Designing a minibinder against Pseudoalteromonas thermostable hemolysin

The starting design is a three-helix minibinder of 66 residues, and its target is the thermostable hemolysin of Pseudoalteromonas.

Target sequence: MSAIPLHNQTISASALLWAKVGQIGRDELEQTVKSGFASAYQANLHDFYPLLSRLSTSQGDCVLGLRLAANADLFVEQYLQQPIERFLPQCQTRAQIAELGNLYSTHRSATLGHFIVVTRAFLDTDIQYLAFTGTLQVRNLMAWCEVPICELSVAQSECVASALDYGSYYAADPKVCVVDLRSAQQVVANNKLFSKLADLYAREAEQLKKGLCV

Starting design: MSEEQDEKAAYILRYLFRNGHPAVSEEAEDKLFKLAQELLDGTEYTDDEVQKMIDEIVEKDKKERQ

In silico complex, binder last:
């Protein structure tokens, strides 16, 4: 039997905090995004996604925002000449698309953990595509995970009226990306390390899924 | 057995992903992920060997970062 003493520890606190506009914790999450973008890009953000989520890890924290395309136009559609579903030949309805944005992370492990949480939260739901603006750093992480991404466009600052609020963000080589969540879920299922990490975050993924109402 | 190796790999993942441990560099993180993967693939290390490998990776990382 293993003598490692931590295998039986109770993890009593969730690593995930999420909030929608008007809920307890929302102002703190907005300030985290705003401060993070200010620190990273000298940005001054004024608009935030309808749900904000923070994952806390030993390596650092990752905050991100989520929205459902059924409920709104997507931020990334400003960079595109047509609605995003026109680029997704197997997409039947906007109700299959979610968007991730307001991404700020202090460490790659927190980003990886949060992406695992998001991927698991959408398991067995109608959401099949995750759209986002991926900086070079984020695209490199996806490549490291061997998760296929579809790059639809360069995210040109000229396409966004509020681009001056983003400081140096566009120097990070952002591109409009889409992940097929079924492919991402298969990558997680077929990789023993990612599967174990997904199990570690099963409670957090369920909490996020409830927040998204999916 | 396989369950015992899974528990050792889970320990490494908790080290990286739960609160209570100092952050490590991306290089040290990669080494810890590789160790966790070896355990999940069935490589047999004792508890002492695993702990020693973790300690060596973390200590080398601290020295290289200051």
């Amino acid at each position: 039997m293993s003598a490692i003493p931590l295998h039986n520890q109770t993890i009593s606190a969730s690593a995930l905090l999420w909030a929608k506009v008007g809920q307890i914790g929302r102002d703190e999450l907005e300030q985290t995004v705003k401060s993070g973008f200010a620190s990273a890009y000298q940005a001054n953000l004024h608009d935030f996604y309808p749900l904000l989520s923070r994952l806390s890890t030993s390596q650092g924290d990752c905050v991100l925002g989520l929205r459902l395309a059924a409920n709104a136009d997507l931020f990334v559609e400003q960079y595109l000449q047509q609605p995003i579903e026109r680029f997704l030949p197997q997409c039947q309805t906007r109700a299959q698309i979610a968007e991730l944005g307001n991404l700020y992370s202090t460490h790659r492990s927190a980003t990886l953990g949060h992406f695992i949480v998001v991927t698991r939260a959408f398991l067995d739901t109608d959401i099949q595509y995750l759209a986002f603006t991926g900086t070079l750093q984020v695209r490199n992480l996806m490549a490291w995970c061997e998760v296929p991404i579809c790059e639809l466009s360069v995210a040109q600052s000229e396409c966004v009226a509020s681009a001056l609020d983003y400081g140096s963000y566009y120097a990070a080589d952002p591109k409009v990306c889409v992940v097929d969540l079924r492919s991402a879920q298969q990558v997680v299922a077929n990789n023993k390390l990612f599967s174990k990490l997904a199990d570690l975050y099963a409670r957090e993924a369920e909490q996020l899924k409830k927040g998204l109402c999916v | 057995m396989s369950e015992e190796q899974d528990e050792k790999a889970a320990y490494i993942l908790r080290y990286l992903f739960r609160n209570g441990h100092p952050a490590v560099s991306e290089e040290a993180e990669d080494k810890l992920f590789k160790l966790a993967q070896e355990l999940l693939d069935g490589t047999e290390y004792t508890d002492d060997e695993v702990q020693k490998m973790i300690d060596e990776i973390v200590e080398k990382d601290k020295k290289e970062r200051q």

The binder's first helix lies against the target's helical residues L193, K196, L197 and Y201. The end of that helix and the following loop form hydrogen bonds with target loop residues S58 and Q59, while the second helix meets target R108, S109, K192 and L193. Every structure and outcome here reflects a computational picture of the interface, and none comes from an experiment.

Each mutant changes one binder residue in the reference, the best design so far, which at first is the starting design.

1. E29R replaces a second-helix glutamate that forms a salt bridge with target R108 and a hydrogen bond with target S109. The mutant is predicted to bind far worse. It has no reliable placement on the target, so its contacts cannot be read, but a positive charge facing R108 plausibly turns attraction into repulsion.

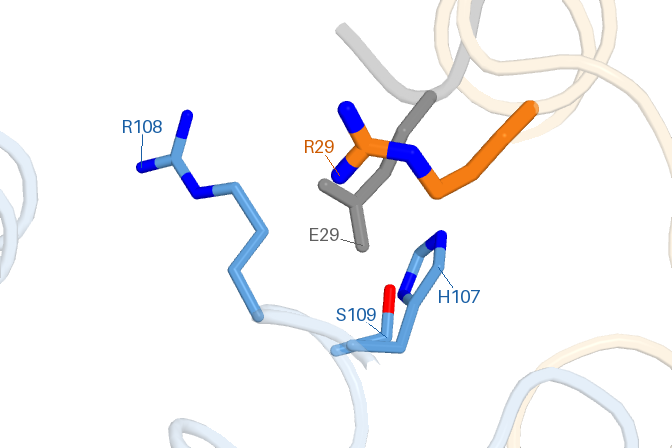
E29R is shown with the old side chain in gray, the new one in orange, and target H107, R108 and S109 in blue. Only one of the repeated predictions is pictured each time, with dashes for its possible hydrogen bonds; the text follows the consensus of the predictions, so the two can differ.

2. A10R lengthens a first-helix residue that only grazes target K196. The mutation is expected to help, and this mutant becomes the reference. R10 sits near the like charge of K196, and binder L40 gains contact with that lysine. Neighbouring positive charges would normally be unfavorable, so the contacts do not clearly explain the gain.

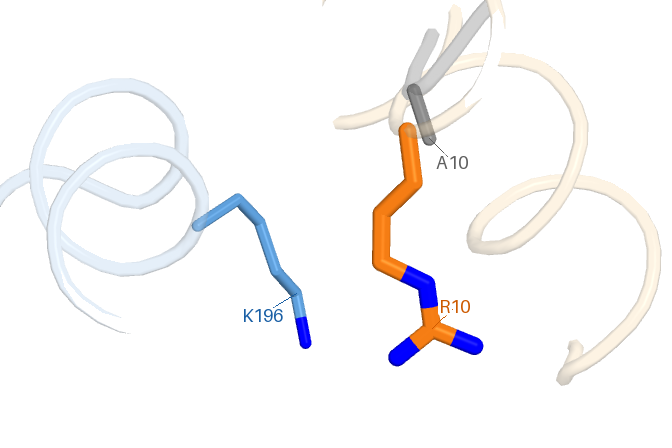
A10R is shown beside target K196.

3. R10P puts proline in place of that arginine near target K196. The modelled interaction gets weaker, so arginine stays. P10 makes no consistent target contact, and binder D6 loses its salt bridge with K196. Proline lacks a backbone amide hydrogen and probably disturbs the first helix.

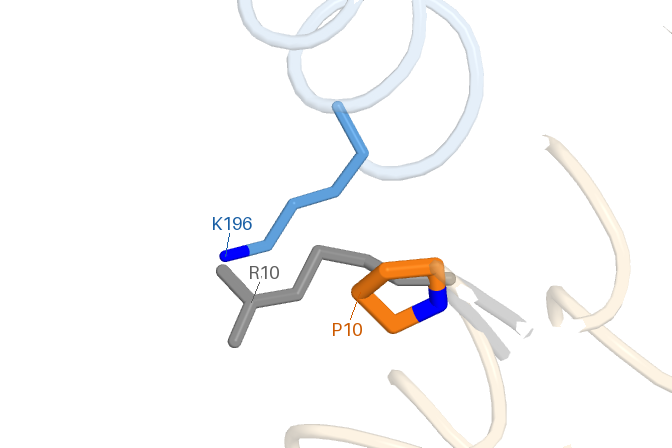
R10P is shown beside target K196.

4. Q37L changes a second-helix glutamine that lightly brushes target N191 and L193. This is expected to reduce affinity sharply. No dependable bound arrangement emerges. The polar amide may suit this spot better than a hydrocarbon does, but its slight contacts leave so large a loss unexplained.

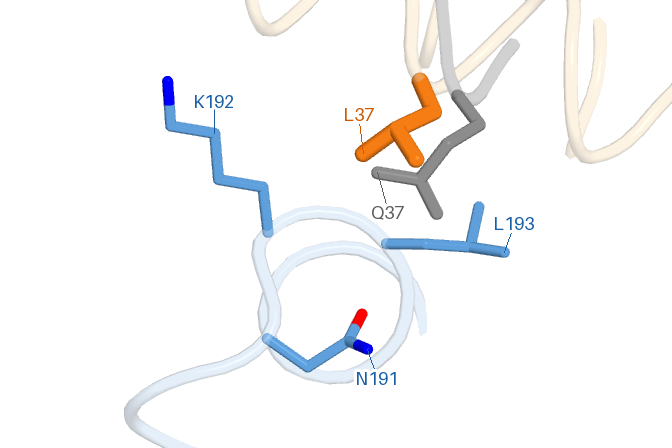
Q37L is shown with target N191, K192 and L193.

5. A23E places an acid in the binder's loop, where alanine rests against target Q59. The mutation is predicted to impair binding severely. E23 still touches Q59 and also reaches target H107, while binder E29 settles against target S109. The cost of drawing a charged group out of water may outweigh these added contacts.

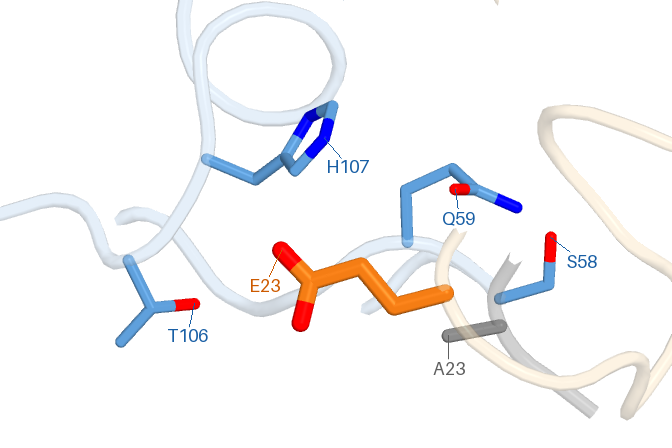
A23E is shown with target S58, Q59, T106 and H107.

6. F33M exchanges a second-helix aromatic ring, which lies against target L193, for a flexible chain. The mutant is predicted to bind better and becomes the reference, carrying R10 with it. M33 keeps the L193 contact, and binder E26 gains a backbone hydrogen bond with target R108. Methionine may fit this hydrophobic surface more easily than a rigid ring.

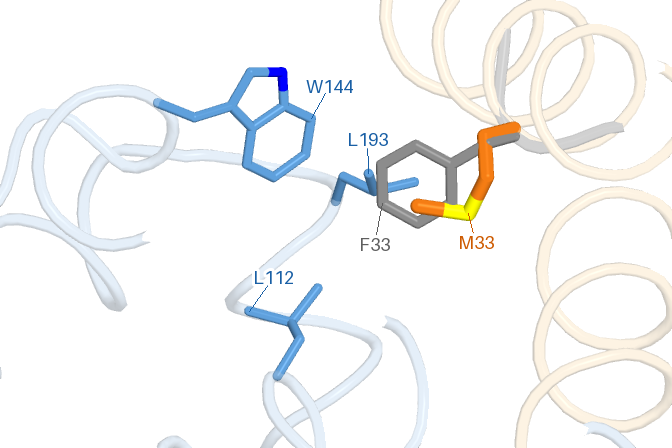
F33M is shown with target L112, W144 and L193.

7. R18V shortens a loop arginine that hydrogen-bonds with target A13 and S58, leans on target L200 and forms a salt bridge with target E204. The modelled interaction gets much weaker. V18 merely skims S58, and backbone hydrogen bonds from binder F17 to target Y201 and from binder E26 to target R108 disappear. Valine is probably too short to span the site.

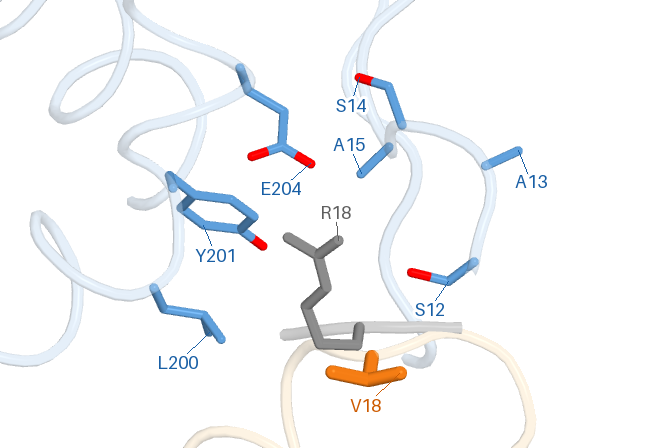
R18V is shown with target A13, A15, L200, Y201 and E204.

8. A23P substitutes proline for the loop alanine beside target Q59. Predicted binding is about the same, and the reference keeps alanine. P23 preserves the Q59 contact. Binder Y11 gains a hydrogen bond to target I4, and binder Y11 and R14 reach target Q9, but binder N19 leaves target T57 and binder E26 loses its backbone bond to target R108. These shifts may offset one another.

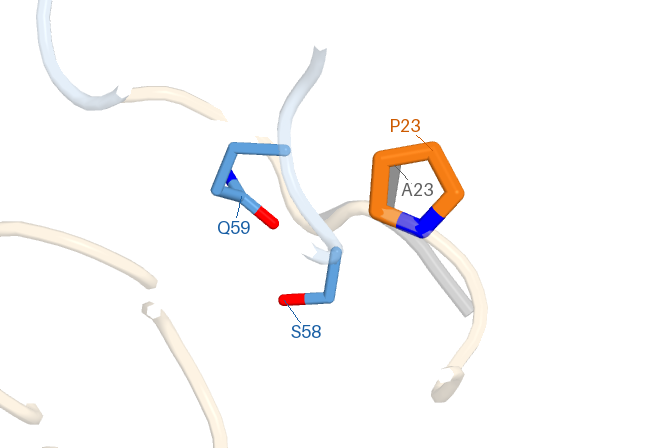
A23P is shown with target S58 and Q59.

9. D30Q neutralizes a second-helix aspartate that forms a salt bridge with target R108. The mutation is expected to hurt badly. Q30 finds no lasting partner on the target, binder E26 loses its backbone bond and packing with R108, and binder N19 leaves target T57. The negative charge likely helps hold this helix against R108.

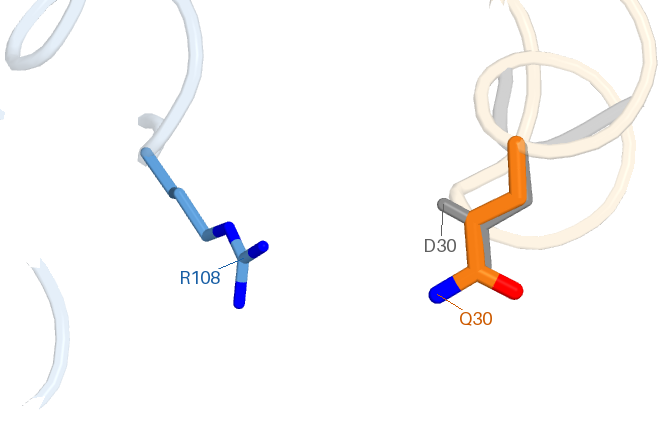
D30Q is shown beside target R108.

10. L16T alters a leucine near the end of the first helix, which in the reference makes a backbone hydrogen bond with target S58. Affinity is expected to fall steeply. T16 bonds with target Q59 instead, and binder N19 loses contact with target T57. Threonine, branched close to the backbone and less suited to helices, may shift the alignment with the target loop.

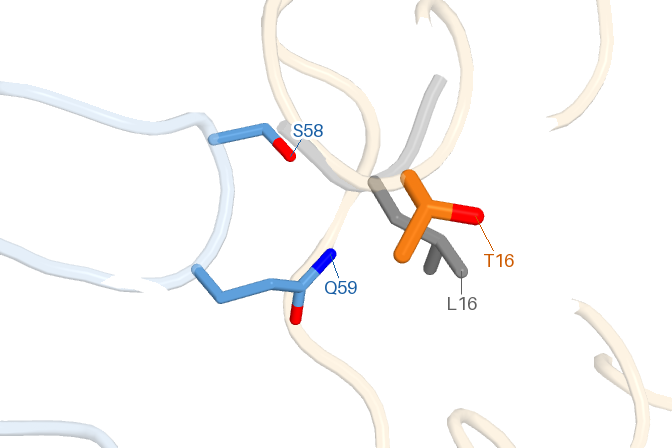
L16T is shown with target S58 and Q59.

11. R14Y introduces a ring where a first-helix arginine lies along target L200. The mutant is predicted to bind worse. Y14 hardly reaches L200, and binder N19 again parts from target T57. Arginine's flexible hydrocarbon stem probably follows this surface better than tyrosine can.

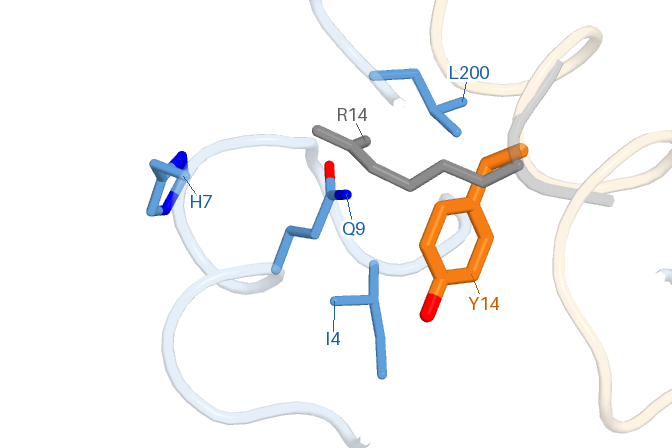
R14Y is shown with target I4, H7, Q9 and L200.

12. R18S puts a small polar residue in place of the loop arginine that contacts target A13, S58, L200 and E204. This is predicted to impair binding greatly. S18 retains only the backbone bonds with S58. Binder E7 gains contact with target L6, but binder N19 and E26 lose contacts with target T57 and R108, respectively. Backbone bonding alone appears insufficient here.

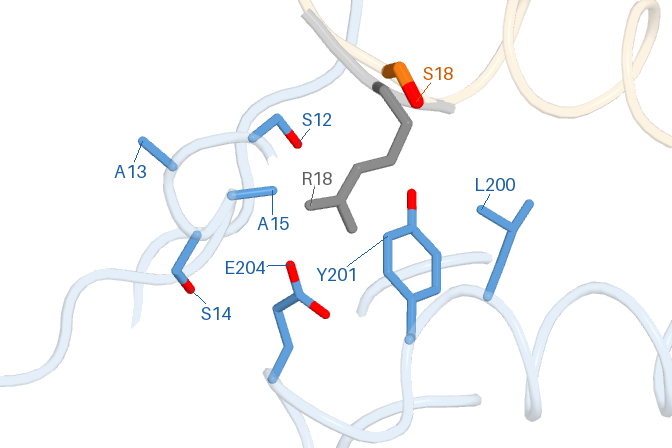
R18S is shown with target A13, A15, L200, Y201 and E204.

13. R10A restores the original alanine where arginine now rests against target K196. The modelled interaction is essentially unchanged, and R10 stays. A10 only brushes target K196 and L200. Binder L40 and N19 lose contacts with target K196 and T57, while binder Y11 and Y15 gain contacts near the target's N terminus. Arginine's earlier advantage may depend on the surrounding design, which now includes M33.

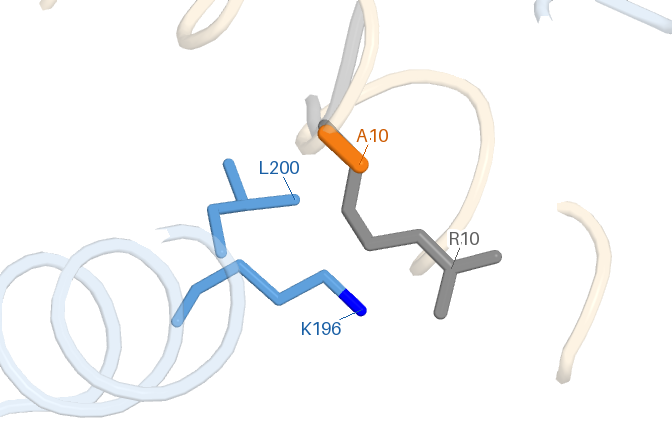
R10A is shown with target K196 and L200.

14. R18F puts an aromatic ring in place of the loop arginine that contacts target A13, S58, L200 and E204. The mutation is expected to enhance affinity and joins the reference. F18 nestles against target A15, L200 and Y201 and keeps the bond between its backbone and that of S58. Binder R10 and L13 gain contact with L200, and binder Q37 with target L193. The A13 bond and E204 salt bridge go, as do some contacts of binder F17, N19 and E26. Taken with valine and serine, this suggests that reach and nonpolar surface matter more here than charge.

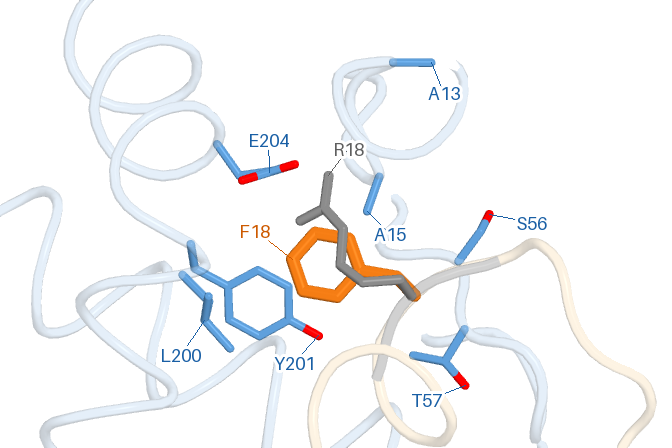
R18F is shown with target A13, A15, L200, Y201 and E204.

15. N19P replaces a loop asparagine that now touches target S56. The mutant is predicted to bind about equally well, so the reference stands. P19 contacts target A15 as well as S56, and binder F18 reaches target E204, while binder L13 loses target L197. The loop seems to accommodate proline without a net benefit.

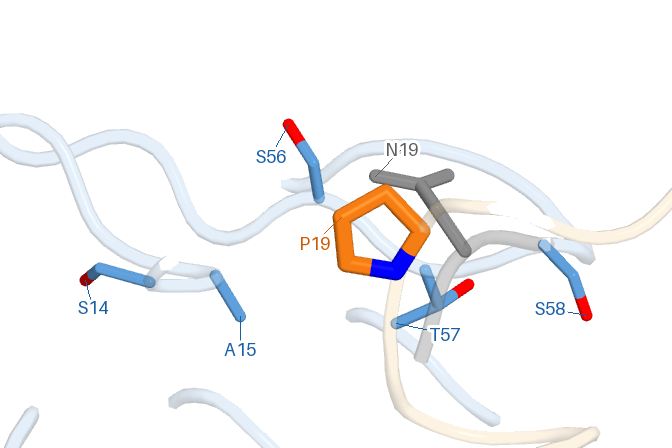
N19P is shown with target A15, S56, T57 and S58.

16. A23S adds a hydroxyl to the loop alanine resting on target Q59. The mutation is expected to hurt, and alanine stays. S23 still touches Q59, so the contacts offer no explanation. The results with glutamate and proline are consistent with a preference for a compact nonpolar residue.

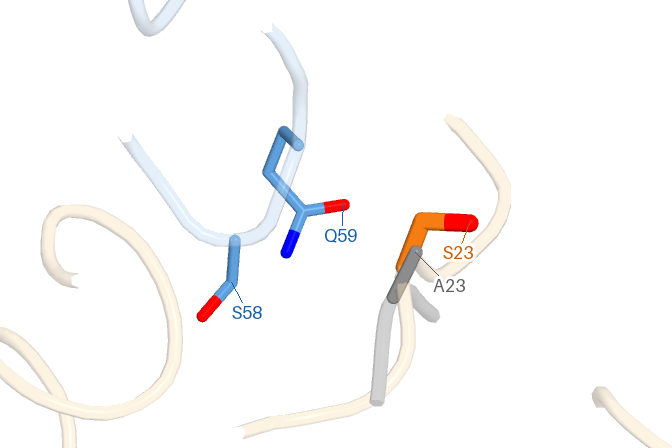
A23S is shown with target S58 and Q59.

The best design is mutant 14, which combines A10R, R18F and F33M. Its interface is modelled with confidence, and it is predicted to bind far better than the starting design.

Final design: MSEEQDEKARYILRYLFFNGHPAVSEEAEDKLMKLAQELLDGTEYTDDEVQKMIDEIVEKDKKERQ

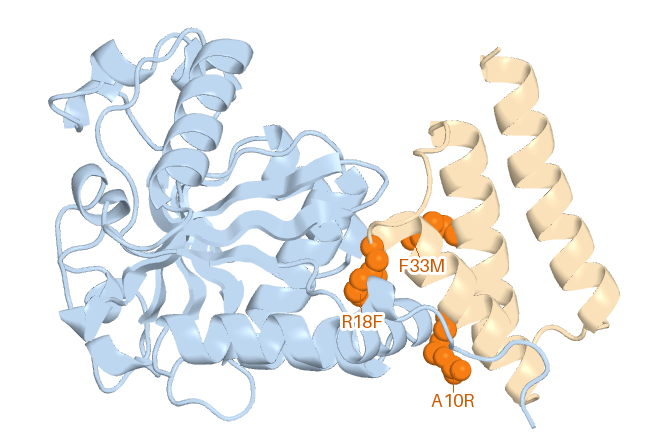
The final complex shows the target in pale blue and the binder in pale orange, with the side chains changed by A10R, R18F and F33M as orange spheres.

The predictions favor a binder that covers the target's hydrophobic surface at L193, L197, L200 and Y201. Binder L13, F17 and L40 contribute to this cover, along with a large side chain at position 18, where phenylalanine does best of those tried, and flexible ones at 14 and 33. They also favor acids at binder positions 29 and 30 near target R108 and S109, and backbone hydrogen bonds to target S58 and Q59, with leucine at binder position 16 and alanine or proline at 23. Arginine at binder position 10 is acceptable but appears dispensable.

On the binder, the predictions argue against small residues at 18, polar residues at 23, removing the negative charge at 29 or 30, tyrosine at 14, threonine at 16 and leucine at 37. Proline is tolerated at loop positions 19 and 23 but disfavored at helical position 10.